# A two-helix minibinder against a Bacillaceae DUF1811 protein

The binder covered a surface of this DUF1811 domain-containing protein where helices met strands and loops, and where exposed aromatic and methionine side chains lay among charged ones.

Target sequence: MEDGFSKKARLDKEWSELLYSQMSRDELLREVDRLRKEMEIRKDQGLWNAVAVLEQKINMALSYLHKDDNAIQIGQTYRVKGYPDRFRVSRLRGVMAWGTFENETEERAFPINLLSPWPR

Starting binder, 65 residues: MLTKKEIKDIEMELFRKRFERMSTKYKKENGPSEEEEEEIFFKMLKKTAKIVQKLMKELLKEEKK

Folding the sequences together gives this model.
């Protein structure tokens, strides 16, 4: 005798607490959709702190969605969304790109979704 | 005195700066696994949001003086 509804409901509840790295592609897509809808609500409420949190969660989820087709290469320079300076990637760890901006010595990390090719 | 746009810009910029500062505290070998690094990332989001909320309350309280 199987209880598919009870088991599925419990698994769905656990997924709401799962790390993005443990989510399937379909789960990540649903999470991104949920986050975008929540972000629009928070924008309408003027809750910009919450909007900023949701943006970072979306960036992380999108980074995992594109992890396998990511073209980020160690040693190459990229533009980071929201920053004007050149960012040189020194290492990749999961979906986090670690590197340094050209005018700084301190290493920083960003989800790969925030990186785009440095324009020529 | 502050407009809605100015409040948005200040709050978003404050979040970015504080999240960045929090990130540098955890950049060393703090996340040896992918899961640990992600957990730290979300923890930093929570802490940053609390700090920014507090700072915005103080800013807006001073403006009304």
């Amino acid at each position: 005798m199987e209880d598919g509804f009870s088991k599925k409901a419990r698994l769905d509840k656990e997924w709401s607490e799962l790390l993005y790295s443990q989510m399937s592609r379909d789960e990540l897509l649903r999470e991104v959709d949920r986050l975008r809808k929540e972000m629009e609500i928070r924008k309408d409420q003027g809750l910009w702190n919450a909007v900023a949190v949701l943006e970072q969660k979306i960036n992380m989820a999108l980074s995992y969605l594109h992890k396998d087709d990511n073209a980020i290469q160690i040693g190459q320079t990229y533009r980071v969304k929201g920053y004007p300076d050149r960012f040189r990637v020194s290492r990749l760890r999961g979906v986090m790109a670690w590197g340094t901006f050209e005018n700084e010595t301190e290493e920083r990390a960003f989800p790969i979704n925030l990186l785009s090719p440095w324009p020529r | 005195m502050l407009t809605k746009k100015e409040i948005k810009d200040i709050e978003m910029e404050l979040f970015r700066k504080r999240f960045e500062r929090m990130s540098t505290k955890y950049k060393k070998e703090n996340g040896p696994s992918e899961e640990e690094e992600e957990e730290i990332f979300f923890k930093m989001l929570k802490k940053t949001a609390k700090i920014v909320q507090k700072l915005m309350k103080e800013l807006l309280k001073e403006e009304k003086k």

Every structure and every verdict on binding here came from computation, not experiment. Each mutant was built from the best design so far, called the parent, and compared with it. Replacements were always in the binder, and the residues they contacted were the target's.

## The central face and the rim around Arg93

The first mutant changed methionine 12 to lysine and phenylalanine 41 to threonine. Met12 had rested on target Trp48 and Ala52, and Phe41 on Gln56, Met60, Met96 and Pro111. The mutant scored far below the parent and was dropped. Lys12 kept only Trp48 and Thr41 only Met60, so lost nonpolar coverage at either site was a likely cause.

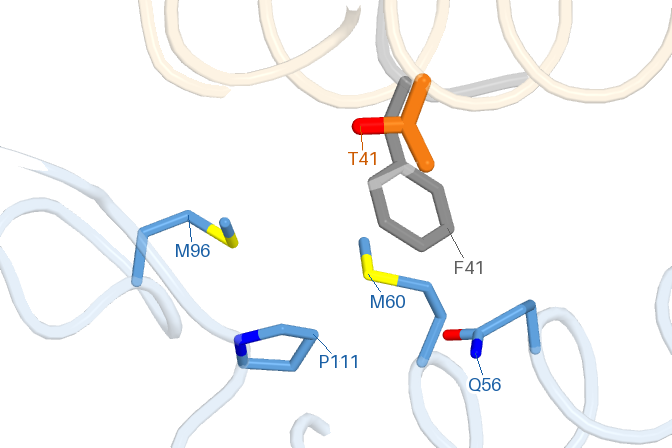
Phenylalanine 41 to threonine near target Gln56, Met60, Met96 and Pro111, with the old side chain gray, the new one orange and target residues blue. These views use one predicted model apiece and draw its polar contacts as dashes; the text follows the consensus of the predictions, so the two can differ.

Next came glutamate 34 to proline, glutamate 38 to leucine and glutamine 53 to serine. Glu34 had formed a salt bridge with target Lys67, and Gln53 had grazed Asn49. Glu38 had hydrogen-bonded to the backbone of Tyr20 and Ser21 and to the side chains of Ser21 and Tyr64. The set was predicted to be very damaging, leaving no reliable binding position. Neither proline nor leucine could reproduce a glutamate's polar bonds, which may explain it.

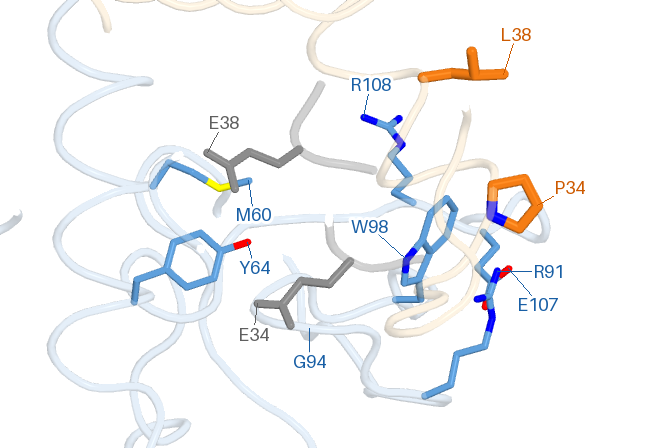
Glutamate 38 to leucine and glutamate 34 to proline, overlaid on the parent's pose, with target Met60, Tyr64 and Gly94.

Another mutant combined glutamate 35 to aspartate, glutamate 37 to valine and leucine 45 to methionine. Glu35 had touched target Leu19, and Leu45 had touched Gln56. Glu37 had lain against Arg93 and Met96 and hydrogen-bonded to Trp98. The modelled interaction got much weaker, and the binder's placement became uncertain. Removing the acid beside Arg93 was one plausible cause.

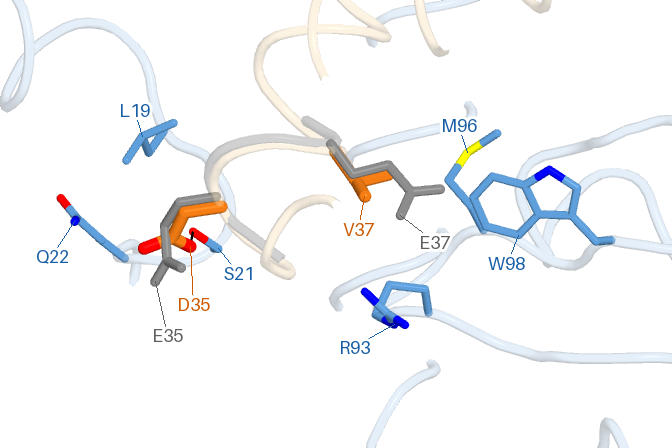
Glutamate 37 to valine and glutamate 35 to aspartate, with target Leu19, Arg93, Met96 and Trp98.

Glutamate 34 to aspartate was tried with leucine 45 to alanine and valine 52 to isoleucine. The original residues had met target Lys67, Gln56 and Asn49, respectively. This mutant badly underperformed in silico and had no dependable pose. Aspartate may have been too short to reach Lys67, or alanine too small to cover Gln56.

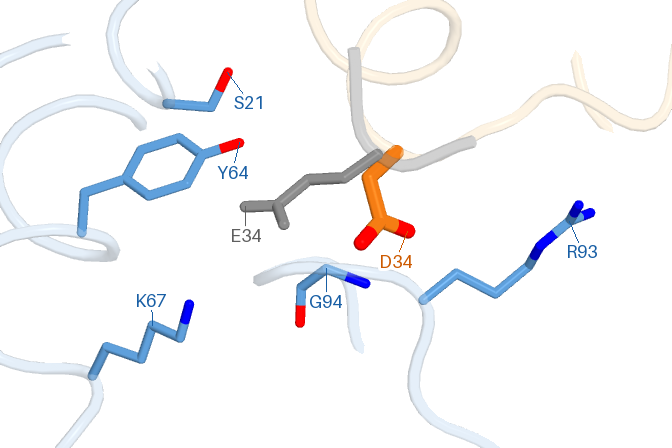
Glutamate 34 to aspartate, with target Lys67, Arg93 and Gly94.

The following set was lysine 27 to methionine, glutamate 37 to aspartate and phenylalanine 42 to asparagine. Lys27 had lain on target Trp98 and bonded to the Glu107 backbone. Glu37 had contacted Arg93, Met96 and Trp98, and Phe42 had covered Tyr20 and Lys57. The combination was predicted to be advantageous and became the parent. Met27 settled on Met96 and Trp98, Asp37 formed a salt bridge with Arg93, and Asn42 only brushed Leu19. A nonpolar chain on the nonpolar patch and an acid paired with the arginine probably suited this rim, although no replacement was tested alone.

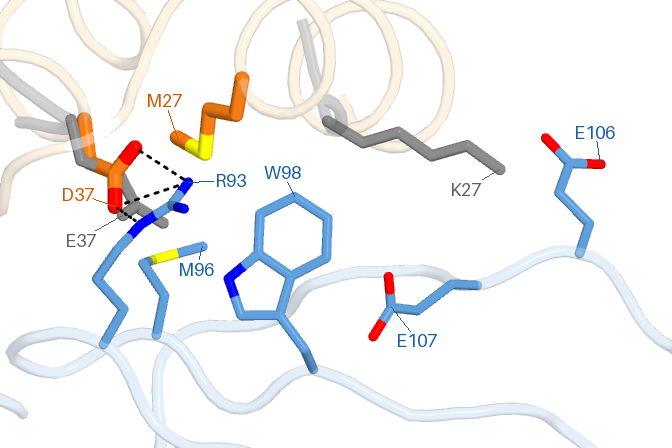
Lysine 27 to methionine and glutamate 37 to aspartate, with target Arg93, Met96, Trp98 and Glu107.

## The Tyr20 edge and the Trp48 end

On this parent, the replacements were glutamate 11 to leucine, arginine 21 to tryptophan and glutamate 38 to phenylalanine. Glu11 had touched target Trp48 and bonded to the Asn49 backbone, Arg21 had paired with Glu106, and Glu38 had bonded to Tyr20 and Ser21. The score fell far below the parent's, with no trustworthy complex. Each replacement put a hydrophobic group where a polar bond had been, so any could have contributed.

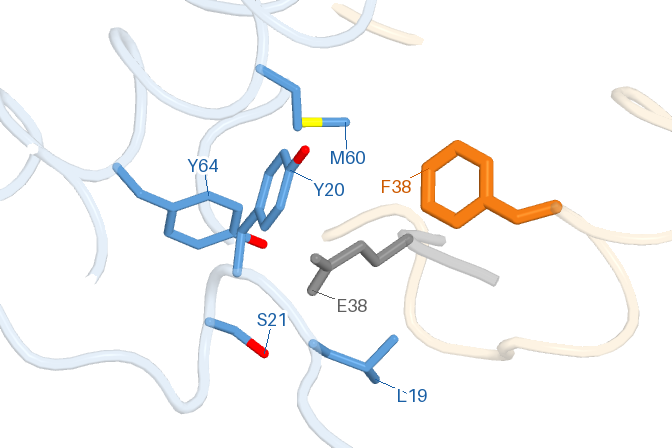
Glutamate 38 to phenylalanine, overlaid on the parent's pose, with target Leu19, Tyr20, Ser21 and Tyr64.

Glutamate 35 to lysine came with asparagine 42 to phenylalanine and leucine 45 to tyrosine. Glu35 and, faintly, Asn42 had touched target Leu19, while Leu45 had sat against Val53, Gln56 and Lys57. Together they were predicted to be highly damaging. Lys35 still met Leu19, Phe42 reached Tyr20 and Met60, and Tyr45 traded Val53 for Met60. On the other helix, binder Arg16 lost target Gly82 and binder Arg21 lost Glu106. The added bulk may have shifted the binder, though the contacts did not settle the cause.

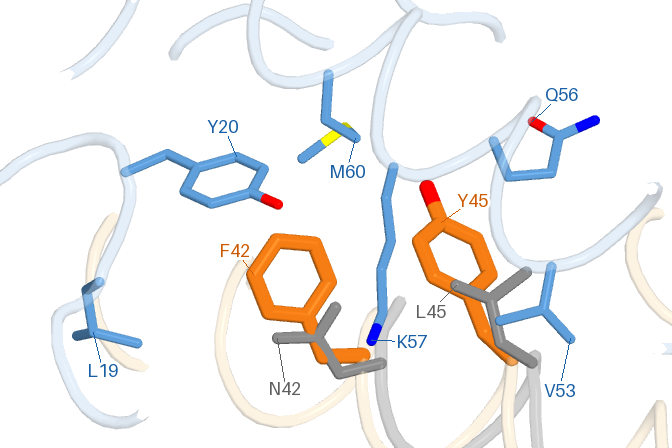
Leucine 45 to tyrosine and asparagine 42 to phenylalanine, with target Tyr20, Val53, Gln56, Lys57 and Met60.

The next mutant carried glutamate 11 to glutamine and glycine 31 to alanine. Glu11 had contacted target Trp48 and Asn49, and the backbone of Gly31, in the binder's loop, had bonded to Arg93. It outperformed the parent in silico and took its place. Gln11 stayed on Trp48 and hydrogen-bonded to Asn49 itself rather than its backbone, while Ala31 kept the Arg93 bond. Binder Arg16 left target Gly82 and Tyr83 for a salt bridge with Glu55, and binder Lys28 gained one with Glu106. A neutral amide may have suited this uncharged spot, or alanine may have steadied the loop.

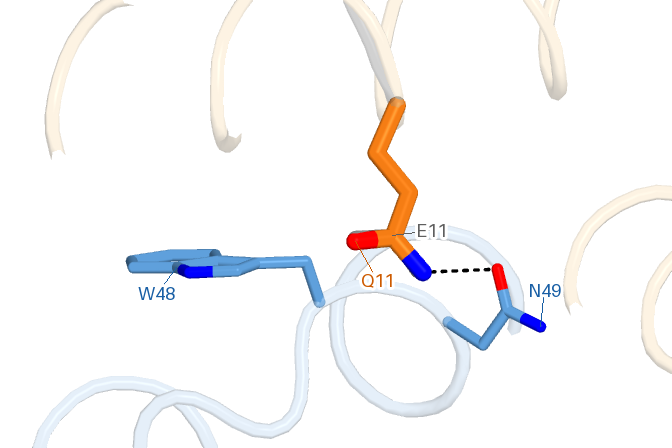
Glutamate 11 to glutamine, with target Trp48 and Asn49.

Glutamate 13 to aspartate was then paired with glutamine 53 to serine. The old residues had only skimmed target Gly82 and Asn49, respectively. The pair was predicted to be tolerated, scoring about level, and the parent was retained. Asp13 had no consistent partner, and Ser53 hydrogen-bonded to Asn49. Both positions seemed too peripheral to matter much.

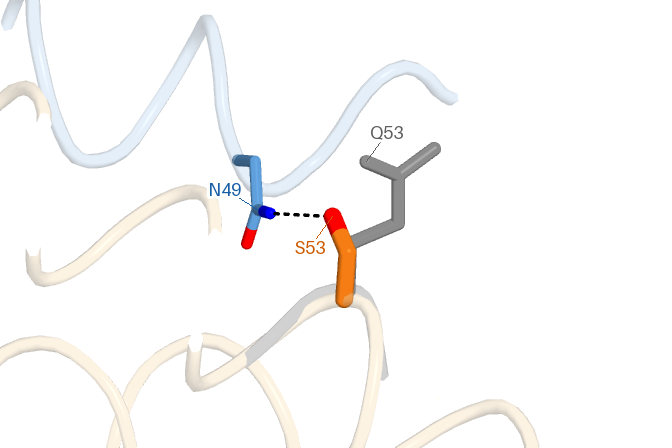
Glutamine 53 to serine, with target Asn49.

Glutamate 34 to proline and glutamate 38 to leucine returned without the serine. In the parent, Glu34 still paired with target Lys67, and Glu38 still bonded to Tyr20 and Ser21. The modelled interaction again got much weaker, with no settled pose. These replacements were thus enough to cause the loss, presumably by removing polar anchors, but their shares remained unknown.

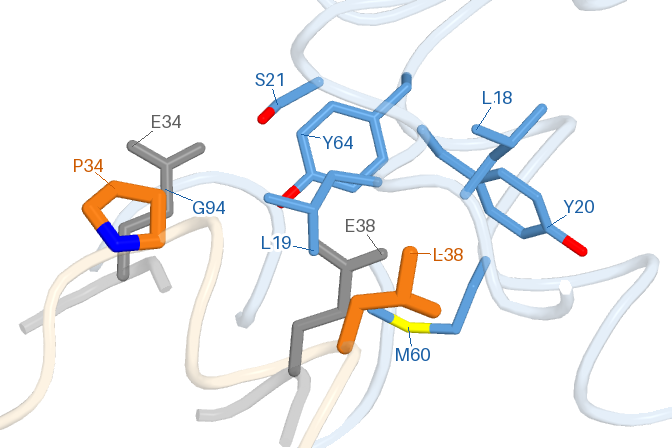
Glutamate 38 to leucine and glutamate 34 to proline, with target Tyr20, Ser21, Tyr64 and Gly94.

Glutamate 38 to arginine was combined with asparagine 42 to threonine. Glu38 had held target Tyr20 and Ser21, whereas Asn42 had hardly reached Leu19. The mutant scored far lower and could not be placed reliably. Position 38 was the likelier cause, since arginine cannot accept hydrogen bonds from backbone amides as a carboxylate can.

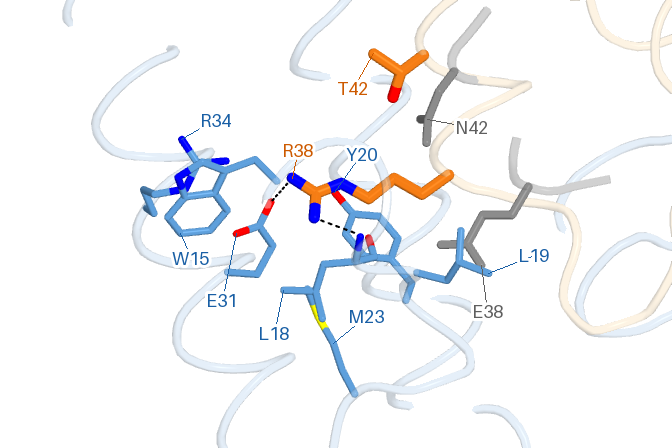
Glutamate 38 to arginine and asparagine 42 to threonine, with target Leu18, Leu19 and Tyr20.

## The strand surface and the neighbouring helices

A further mutant changed lysine 8 to glutamate, lysine 28 to tyrosine and glutamine 53 to valine. Lys8 had lain along target Trp48, and Gln53 had grazed Asn49. Lys28 had touched Trp98, paired with Glu106 and bonded to the Glu107 backbone. The mutant underperformed by a wide margin in silico and sat differently on the target. Glu8 and Val53 of the binder had no lasting contacts, while Tyr28 lay among target Gln56, Met60, Met96 and Phe110 and bonded to Asn59. The ring may have drawn the binder toward the patch that Phe41 had covered, at the expense of the lysines' contacts.

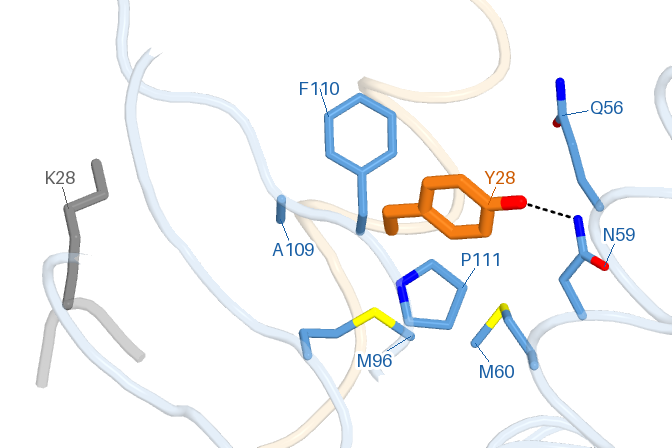
Lysine 28 to tyrosine, with the parent overlaid on the mutant's pose, near target Gln56, Asn59, Met60, Met96 and Phe110.

Phenylalanine 15 to tyrosine accompanied glutamate 38 to valine and phenylalanine 41 to asparagine. Phe15 had covered target Ala52 and Val53, Glu38 had bonded to Tyr20 and Ser21, and Phe41 had covered Gln56 and Met60. The predicted damage was large. Tyr15 kept its contacts and added Gln56, but Val38 touched Tyr20 and Tyr64 without hydrogen bonds, and Asn41 scarcely reached Met60. The losses at 38 and 41 seemed the likeliest reasons.

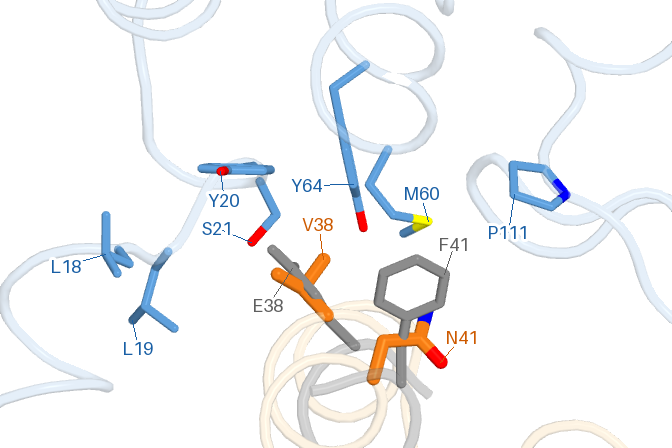
Glutamate 38 to valine and phenylalanine 41 to asparagine, with target Tyr20, Ser21, Met60 and Tyr64.

Then came arginine 21 to glutamate, alanine 31 to proline and glutamate 38 to leucine. Arg21 had paired with target Glu106 while lying near the like-charged Arg108. Ala31 had bonded to Arg93, and Glu38 to Tyr20 and Ser21. The modelled interaction weakened sharply. Glu21 and Pro31 had no stable partners, and binder Glu34 lost its bridge to Lys67. Leu38 lay against target Leu18, Tyr20 and Tyr64, but nonpolar contact apparently could not make up for the missing polar bonds.

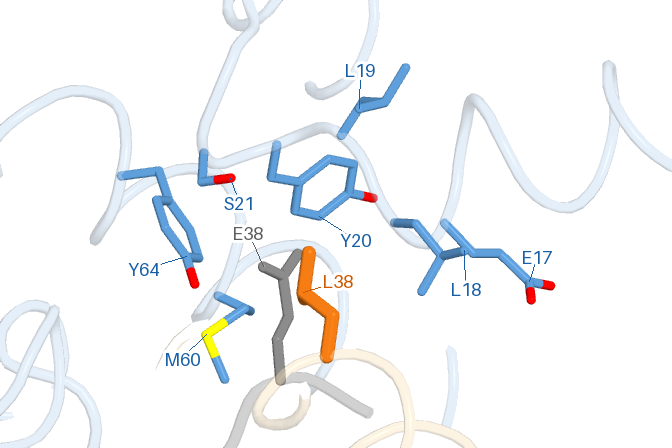
Glutamate 38 to leucine, with target Leu18, Tyr20, Ser21 and Tyr64.

Glutamate 20 to aspartate was tried with glutamate 34 to leucine and phenylalanine 41 to threonine. Glu20 had paired with target Arg108 and touched Phe110, Glu34 had paired with Lys67, and Phe41 had covered Gln56 and Met60. The mutant scored well below the parent and lacked a credible pose. Shortening one acid, removing another and losing the ring could each have contributed.

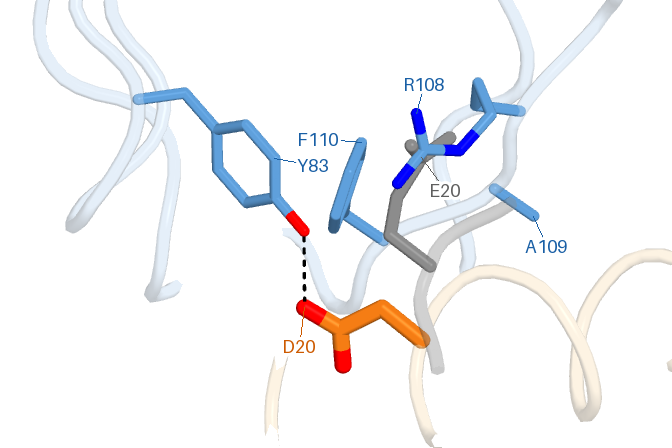
Glutamate 20 to aspartate, with target Tyr83, Arg108, Ala109 and Phe110.

Another set joined glutamate 35 to valine, glutamate 38 to valine and leucine 45 to tyrosine. Glu35 had touched target Leu19, Glu38 had bonded to Tyr20 and Ser21, and Leu45 had met Val53, Gln56 and Lys57. It was predicted to be severely damaging, with the binding position unresolved. The missing carboxylate at 38 was again a suspect, as was crowding by Tyr45.

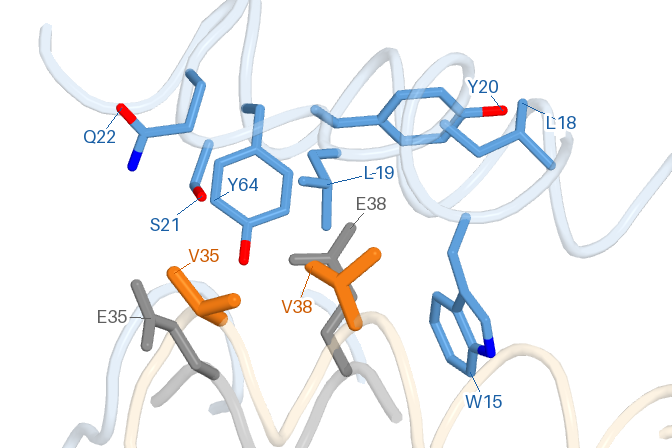
Glutamate 38 to valine and glutamate 35 to valine, with target Leu19, Tyr20, Ser21 and Tyr64.

## The interface as a whole

The best design carried glutamate 11 to glutamine, lysine 27 to methionine, glycine 31 to alanine, glutamate 37 to aspartate and phenylalanine 42 to asparagine. It scored far above the starting binder, and its interface was predicted with confidence.

Final sequence: MLTKKEIKDIQMELFRKRFERMSTKYMKENAPSEEEDEEIFNKMLKKTAKIVQKLMKELLKEEKK

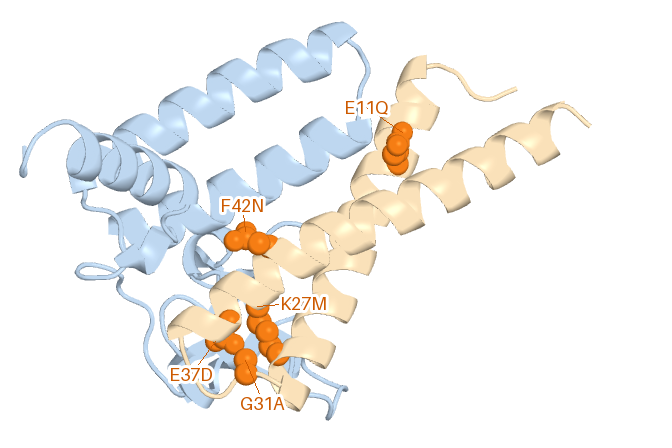
The final complex, with the target pale blue, the binder pale orange and side chains that differ from the start as orange spheres.

The predictions favored a nonpolar centre edged by polar anchors, though every replacement was tested in company. Binder Phe41 and Leu45 covered the target helix around Gln56, Met12 and Phe15 covered the area around Ala52, and Met27 lay on Met96 and Trp98. Among the anchors, the evidence was strongest for binder Glu38, which bonded to target Tyr20 and Ser21. The favored design also placed binder Glu34 against Lys67, Asp37 against Arg93, Glu20 against Arg108, Arg21 and Lys28 against Glu106, and Gln11 beside Trp48 and Asn49.

Binder positions 13 and 53 appeared to allow small polar residues, and 42 did not need a ring. The predictions argued against giving up glutamate at 34 or 38, putting a small polar residue at 41, changing Leu45 or Glu35, or trading charged anchors for hydrophobic bulk.